Student: The target is the addiction module toxin RelE from Lactobacillus: MCKKKLKFEMYERLNGHNEFYEYLNSLTVKEQAKLLSLIKQVELNGISVAVQQHWIGVIDSDIFKLRARFSNKRMRGLYFHVDDGKYVITHGFSKTTKKMPLRENKHAHDIRNEYYERKNYE

The starting antibody Fv, with heavy (HC) and light (LC) chains each numbered sequentially: VH: EVQLVESGGDLVKPGGSLKLSCAASGFTDYFPASSWVRQTPDKRLEWVATIHGNGGETYYPDSVKGRFTISRDNAKNTLYLQMSSLKSEDSAMYYCARNGFGIFDSFAYWGQGTLVTVSA VL: DIVMTQSPSSLTVTAGEKVTMSCTSSQSLYDSDFNKIYLTWYQQKPGQPPKVLIYWASNRESGVPDRFTGSGSGTDFTLTISSVQAEDLAVYYCQNVKDNTYTFGGGTKLELK

Modelled complex:
């Protein structure tokens, strides 16, 4: 029947940079299409389906990942949940090993902290 | 509040040239591509050019390849179509169009169009 | 090149009727790399640009009423309006993309008696 609307937003840093858009601009046309289409599929089908389909995964209690692949490019977008139906993508990167880079996990947390510090002053 | 506004349509003679512009405003989402689509007087829709946002890969149908060039200026948020060697069959309303977020196979945003008439 | 054929070219109906129109492609519109069917339906009202109704063959665009349904697979697709309203009077186009090439059907004009 009616599905709850999910929305992924891409965080713009205080310095004006949108790191996820910069990542998208570094990808080929088909790679971009795969990652953006994956995000749209998560929005349309909801979290339960996205977990079952392995489109998303858990990093820790606060940080989650979007998982897309085209050819040999393993693409990731890290994100956190804000409130009812709203999710914020911190940044994107391409995996070069099977292990999640600790640097990227820390960076996502730094951005999440900036997001909430910014909201508290608003 | 998102808008695409075309300009530069005119009456031109066969063999002539014309440059169309499309100013975009109010877009906050990433989009993978920008395109030109034309509607001929008989109401047929025809795609004429696409430029992708990642580095300017461009695509054209055979009917305009070599005669039309799509380009963009990201600083001005403006899309262009340079047309040359114009023929009477190029007469149409020219629409600027963009894909929606995550949907590169359809045109979610359209301008109101600019009219090009190629007549002797 | 893909040929998109729409039928009928026009329909005249009474408000509240169910209508069905078809779009046939010369090749399958399934893209195995993306596991998607690249078939889009547009509505164009007089004096307006086209507007997306249905994408990926069967997904309604945000704000599109439930009375619009897209269906089909392979090469044969339909757009159904379960109960036509006065505001549905328009020309309906199907469109695909393959190999970075976009192709539109010839359109189906919907008119009210």
């Amino acid at each position: 029947m009616c599905k709850k609307k999910l929305k992924f937003e891409m965080y713009e840093r205080l310095n004006g940079h949108n790191e996820f858009y910069e990542y998208l601009n570094s990808l080929t046309v088909k790679e971009q299409a795969k990652l953006l289409s994956l995000i749209k599929q998560v929005e349309l089908n909801g979290i339960s389906v996205a977990v079952q389909q392995h489109w998303i995964g858990v990093i820790d209690s606060d940080i989650f990942k979007l998982r897309a692949r085209f050819s040999n490019k393993r693409m990731r977008g890290l994100y956190f949940h804000v409130d009812d139906g709203k999710y914020v993508i911190t940044h994107g990167f391409s995996k070069t090993t099977k292990k999640m880079p600790l640097r990227e996990n820390k960076h996502a947390h730094d951005i999440r902290n900036e997001y909430y510090e910014r909201k508290n002053y608003e | 509040e998102v808008q695409l506004v075309e300009s530069g349509g005119d009456l031109v003679k066969p063999g002539g040239s014309l440059k169309l512009s499309c100013a975009a405003s109010g877009f906050t989402d990433y989009f993978p591509a920008s395109s030109w689509v034309r509607q001929t007087p008989d109401k047929r829709l025809e795609w004429v050019a696409t430029i992708h946002g990642n580095g300017g890969e461009t695509y054209y149908p055979d009917s305009v390849k070599g005669r039309f060039t799509i380009s963009r200026d990201n600083a001005k948020n403006t899309l262009y179509l340079q047309m040359s060697s114009l023929k009477s069959e190029d007469s149409a309303m020219y629409y600027c169009a963009r894909n929606g977020f995550g949907i590169f196979d359809s045109f979610a945003y359209w301008g109101q169009g600019t009219l090009v008439t190629v007549s002797a | 090149d893909i040929v998109m054929t729409q039928s009928p070219s026009s329909l005249t109906v009474t408000a509240g009727e169910k209508v069905t129109m078809s779009c046939t492609s010369s090749q399958s519109l399934y893209d195995s790399d993306f596991n998607k069917i690249y078939l889009t339906w547009y509505q164009q009202k007089p004096g307006q640009p086209p507007k997306v109704l249905i994408y990926w063959a069967s997904n309604r665009e945000s704000g599109v009423p439930d009375r619009f349904t897209g269906s089909g697979s392979g090469t044969d697709f339909t757009l159904t309006i379960s109960s036509v309203q006065a505001e549905d009077l328009a020309v309906y186009y199907c469109q695909n993309v393959k190999d970075n090439t976009y192709t539109f059907g010839g359109g189906t004009k919907l008119e009210l008696k």

Tutor: Every structure and binding effect here is inferred by computation, not observed.

Student: What does HC N54L + F104I do?

Tutor: Predicted binding is much weaker. HC N54 in CDR-H2 hydrogen-bonds to the backbone of target L27, which leucine's side chain cannot do, and HC F104 in CDR-H3 rests on target A33. The variant has no reliable placement, so the cause is uncertain.

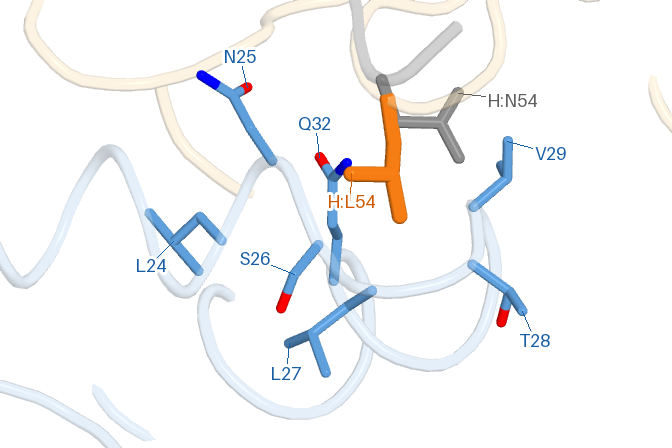
HC N54L near target L27 and T28, overlaid on the earlier pose, with old side chains gray, new ones orange and target residues blue. These views use one predicted model apiece and draw its polar contacts as dashes; the text goes by what most predictions agree on, which may be fewer bonds.

Student: And HC Y30R + F101Y?

Tutor: This design ranks far worse and cannot be docked with confidence. HC Y30 in CDR-H1 lies against target Y21, L24 and L36 and hydrogen-bonds to N25 and Q32. HC F101 meets target M10, L36 and I39. Either a charge or a hydroxyl might suit this oily surface poorly.

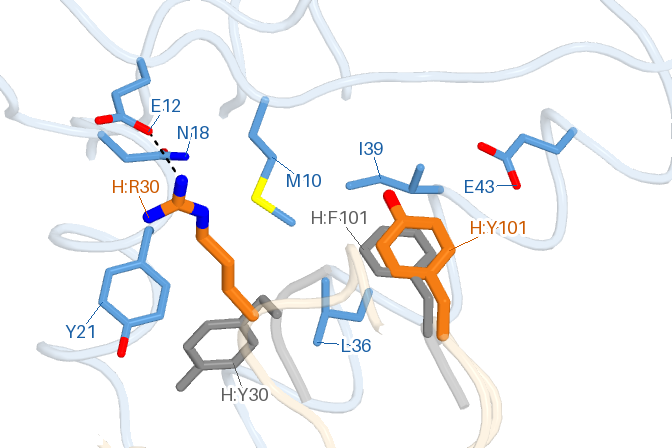
HC Y30R + F101Y with target M10, Y21, L36 and I39.

Student: What about LC W56F?

Tutor: It is predicted to destabilize the complex greatly. This CDR-L2 tryptophan lies across target K40 and Q41. A smaller ring probably covers their long side chains less well, though no dependable pose emerges to check.

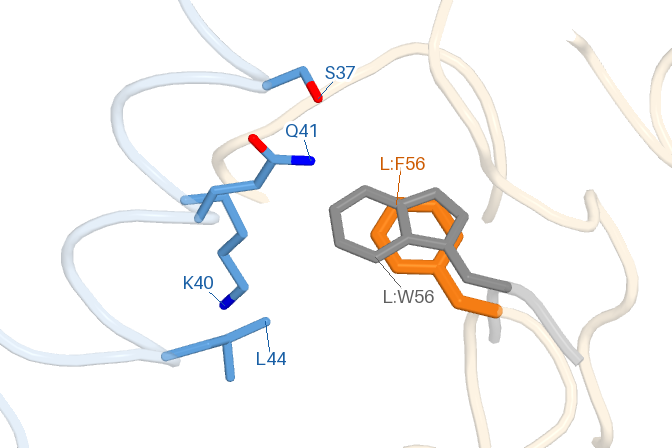
LC W56F with target K40 and Q41.

Student: How does HC G53N + LC N59Y fare?

Tutor: Predicted binding is stronger, making this the best design so far. HC N53 grazes target N25, where glycine made no steady contact, while LC Y59 only brushes target L44, as asparagine did. HC G102 also gains a backbone hydrogen bond to target S37. Neither replacement can be credited alone.

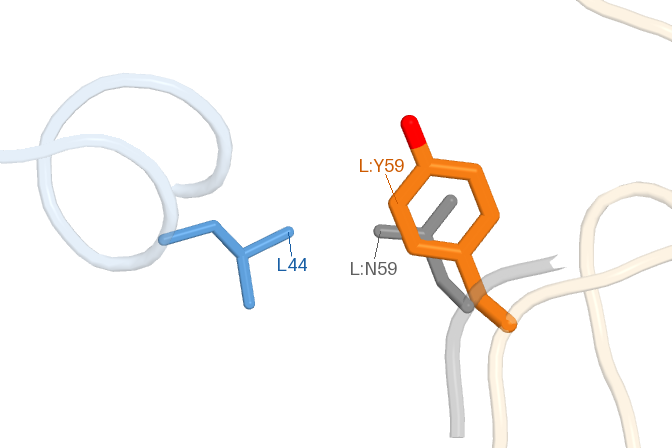
LC N59Y beside target L44.

Student: Keeping those, what if we add HC F104Q?

Tutor: It is predicted to be helpful and is carried forward. The phenylalanine sits against target A33 and L36, whereas glutamine just reaches A33. LC W56 gains contact with target Q41, but HC G102 loses its bond to S37. Perhaps a flexible polar side chain fits better beside target Q32; the contacts alone don't explain the gain.

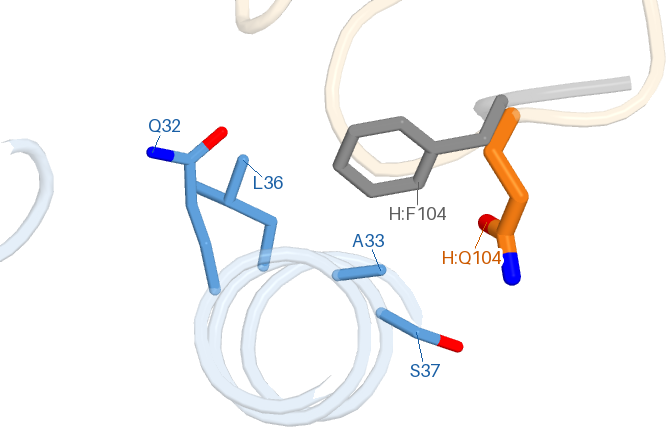
HC F104Q with target Q32, A33 and L36.

Student: And HC P32V + I103N?

Tutor: The pair ranks worse than the best design so far. HC V32 only skims target Q32 and L36, where proline sat firmly on L36. HC N103 gives up isoleucine's contact with target K40, plausibly because that lysine's hydrocarbon stem favors a nonpolar partner. The light chain gains some contacts and loses another, while CDR-H1 loosens at target Y21 and N25.

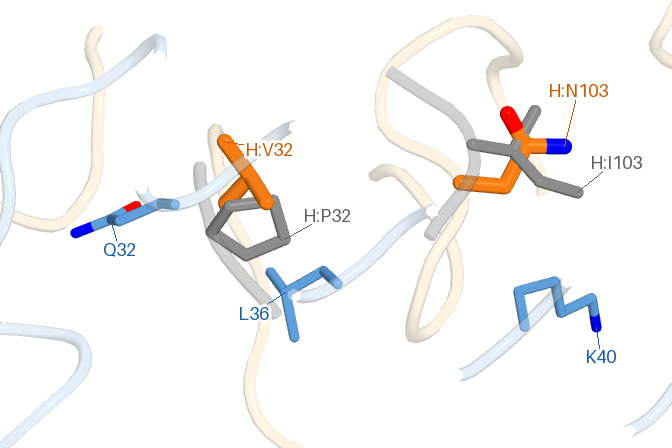
HC P32V + I103N with target Q32, L36 and K40.

Student: What happens with HC N53Y + LC F34Y?

Tutor: They are predicted to weaken binding sharply. HC N53 lies just beside target N25, and LC F34 in CDR-L1 presses against target A33 and K34. Both replacements add bulk, so crowding is possible, but the variant's position is too uncertain to tell.

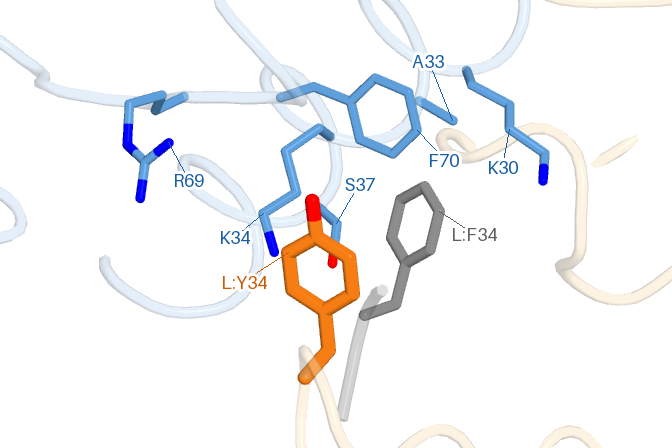
LC F34Y, overlaid on the earlier pose, near target A33, K34 and F70.

Student: What about HC D29W + P32V?

Tutor: That is predicted to be very harmful, and no trustworthy pose results. Tryptophan cannot keep HC D29's salt bridge to target K7, and the proline against target L36 is gone again. Both designs containing HC P32V rank lower, but neither isolates it.

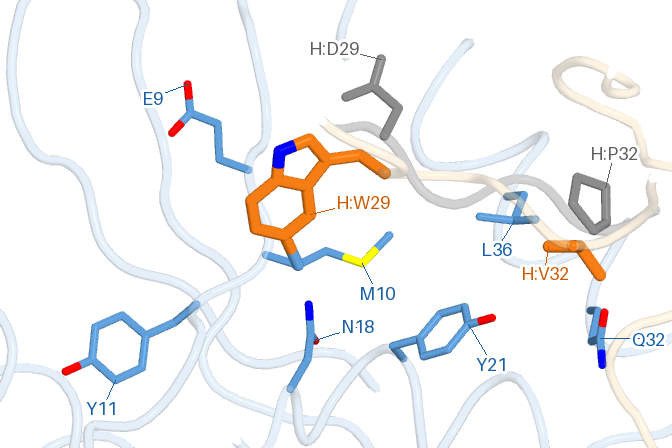
HC D29W + P32V with target Y21, Q32 and L36.

Student: And LC Y55E?

Tutor: Predicted binding is far weaker. This framework tyrosine lightly contacts target K40 and L44. Glutamate forms a salt bridge with K40, and LC W56 gains contact with that lysine while HC I103 loses it. The charge pair apparently cannot make up for the lost ring and the rearranged packing.

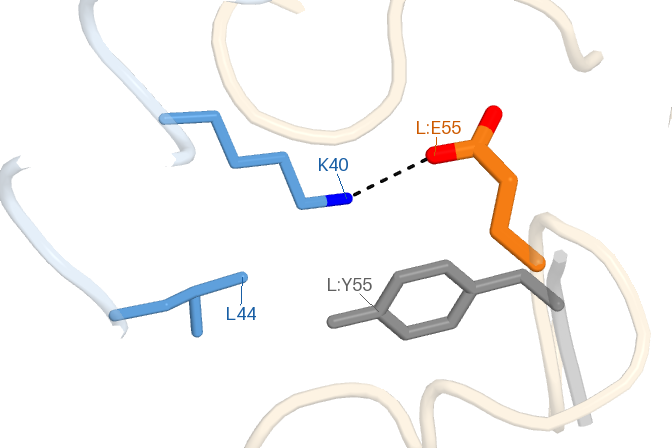
LC Y55E with target K40 and L44.

Student: What comes of HC F31I + LC V97Y?

Tutor: They are predicted to stabilize the complex, giving a new best design so far. Neither position, in CDR-H1 and CDR-L3 respectively, contacts the target steadily before or after. An effect on loop shape is conceivable, but the contacts offer no explanation.

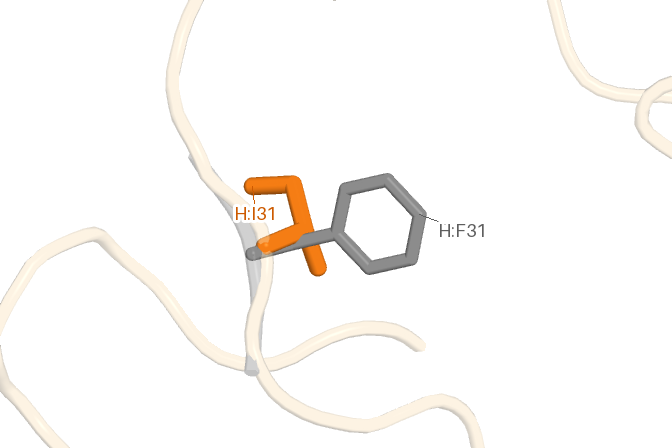
HC F31I, with no target residue close enough to draw.

Student: Building on that, what does LC N100D do?

Tutor: It is predicted to be harmless but no real help, so it is not kept. The CDR-L3 asparagine brushes target V29, while aspartate forms a salt bridge with target K30. The cost of pulling both charges from water may cancel the attraction.

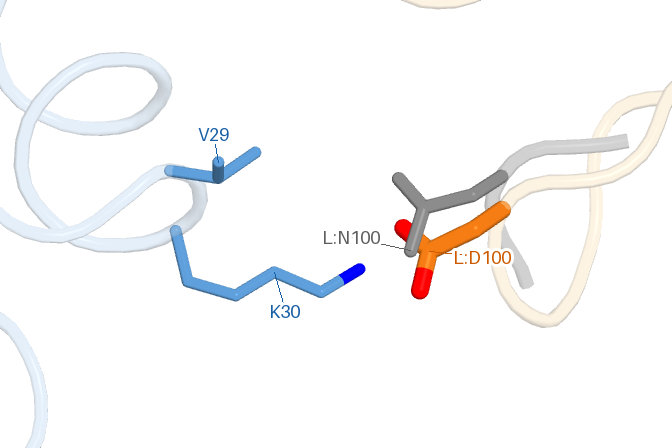
LC N100D with target V29 and K30.

Student: And HC G102Y + LC K36V?

Tutor: The pair is predicted to strengthen binding and joins the best design so far. Where glycine only skims the target helix, HC Y102 lies against target M10, L36, I39 and K40. LC V36 just grazes target S37 and Q41, giving up lysine's closer contact with Q41.

Elsewhere, HC F101 gains target Y21 and L24, and HC N53 hydrogen-bonds to target N25. CDR-H1 loses its salt bridge to target K7 and its backbone bonds to Y21. Filling the hydrophobic patch is a plausible reason for the gain, though the two replacements are not separated.

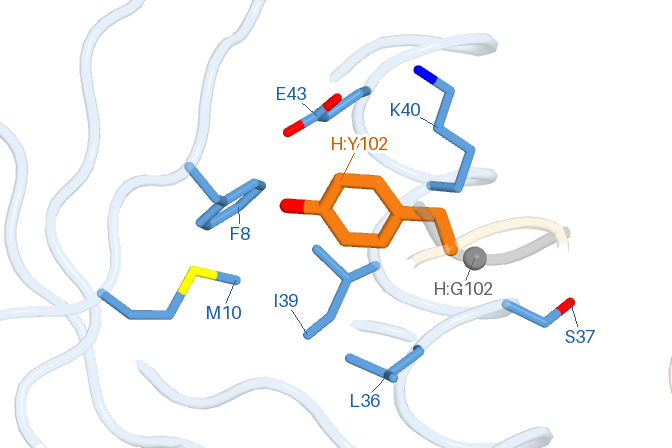
HC G102Y with target M10, L36, I39 and K40.

Student: How about HC Y30L + LC Y55M?

Tutor: This design ranks much worse. HC L30 keeps contact with target Y21 and L24 but loses tyrosine's hydrogen bonds to N25 and Q32, and HC F101 slips off L24. LC M55 sits closer against target K40 and L44 than tyrosine, and the light chain gains contacts with S37 and N45. The lost bonds may matter, but LC Y55 could also have a role that neither methionine nor glutamate fills.

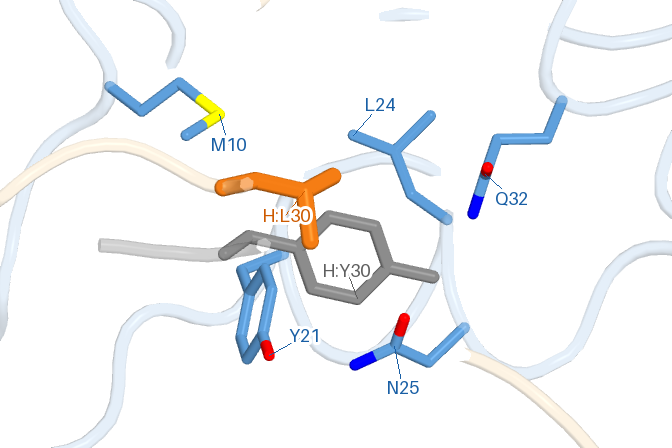
HC Y30L with target Y21, L24, N25 and Q32.

Student: What does HC D29I + LC F34R give?

Tutor: Weaker predicted binding. HC I29 grazes target Y21 just as aspartate does. LC R34 retains contact with target A33 and K34 and the backbone bond to Q41, but loses F70. That lost aromatic contact, or a positive charge near target lysines, could be responsible.

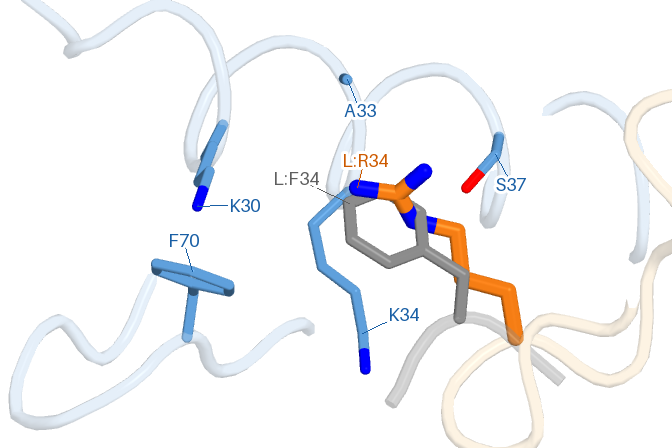
LC F34R with target K30, A33, K34 and F70.

Student: And LC Y59F?

Tutor: Predicted binding is essentially unchanged, so tyrosine stays. Both rings rest on target L44, suggesting the hydroxyl adds little.

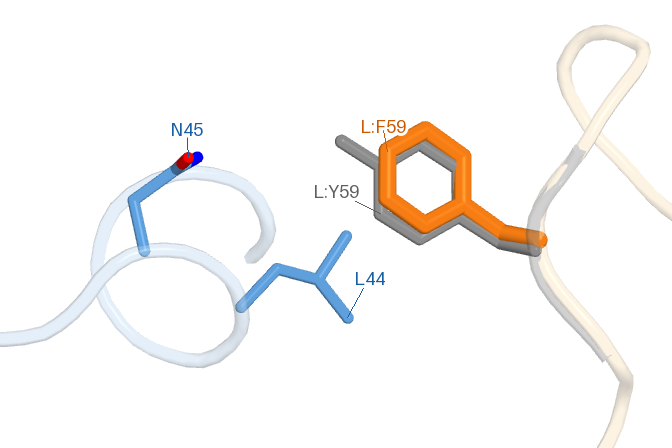
LC Y59F with target L44 and N45.

Student: Which design is best overall?

Tutor: The one carrying HC F31I + G53N + G102Y + F104Q and LC K36V + N59Y + V97Y. It ranks far better than the start, and its interface is confidently predicted.

Its sequence is: VH: EVQLVESGGDLVKPGGSLKLSCAASGFTDYIPASSWVRQTPDKRLEWVATIHNNGGETYYPDSVKGRFTISRDNAKNTLYLQMSSLKSEDSAMYYCARNGFYIQDSFAYWGQGTLVTVSA VL: DIVMTQSPSSLTVTAGEKVTMSCTSSQSLYDSDFNVIYLTWYQQKPGQPPKVLIYWASYRESGVPDRFTGSGSGTDFTLTISSVQAEDLAVYYCQNYKDNTYTFGGGTKLELK

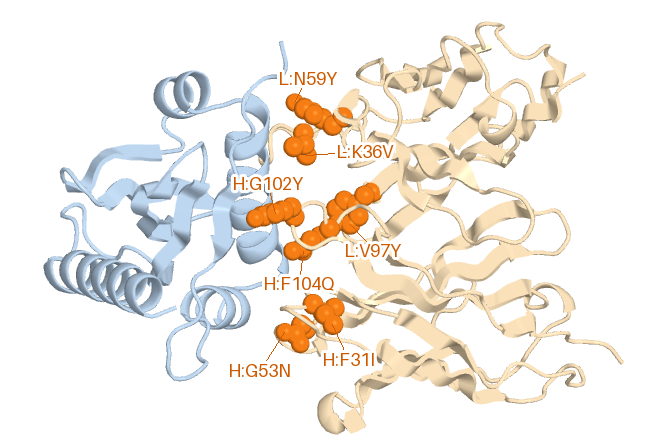
The whole final complex, with the target pale blue, the binder pale orange and side chains that differ from the start as orange spheres.

Student: So what does this target want from a binder?

Tutor: The predictions favor aromatic rings over its helical surface, edged with neutral hydrogen-bonding groups. HC F101 and Y102 cover target M10, Y21, L24, L36 and I39, while HC Y30 combines a ring with bonds to target N25 and Q32. Amides suit the rim: HC N53 bonds to target N25, HC N54 to the backbone of L27 and T28, and HC Q104 to Q32.

Further along, they favor nonpolar HC I103 on target K40, the large LC W56 ring across S37, K40, Q41 and L44, LC F34 against A33, K34 and F70, and either tyrosine or phenylalanine at LC 59.

They argue against shrinking LC W56 or making LC Y55 acidic and, less directly because those replacements come in pairs, against changing HC Y30, HC P32 or LC F34. Although the surface is rich in lysine, neither added salt bridge improves predicted binding.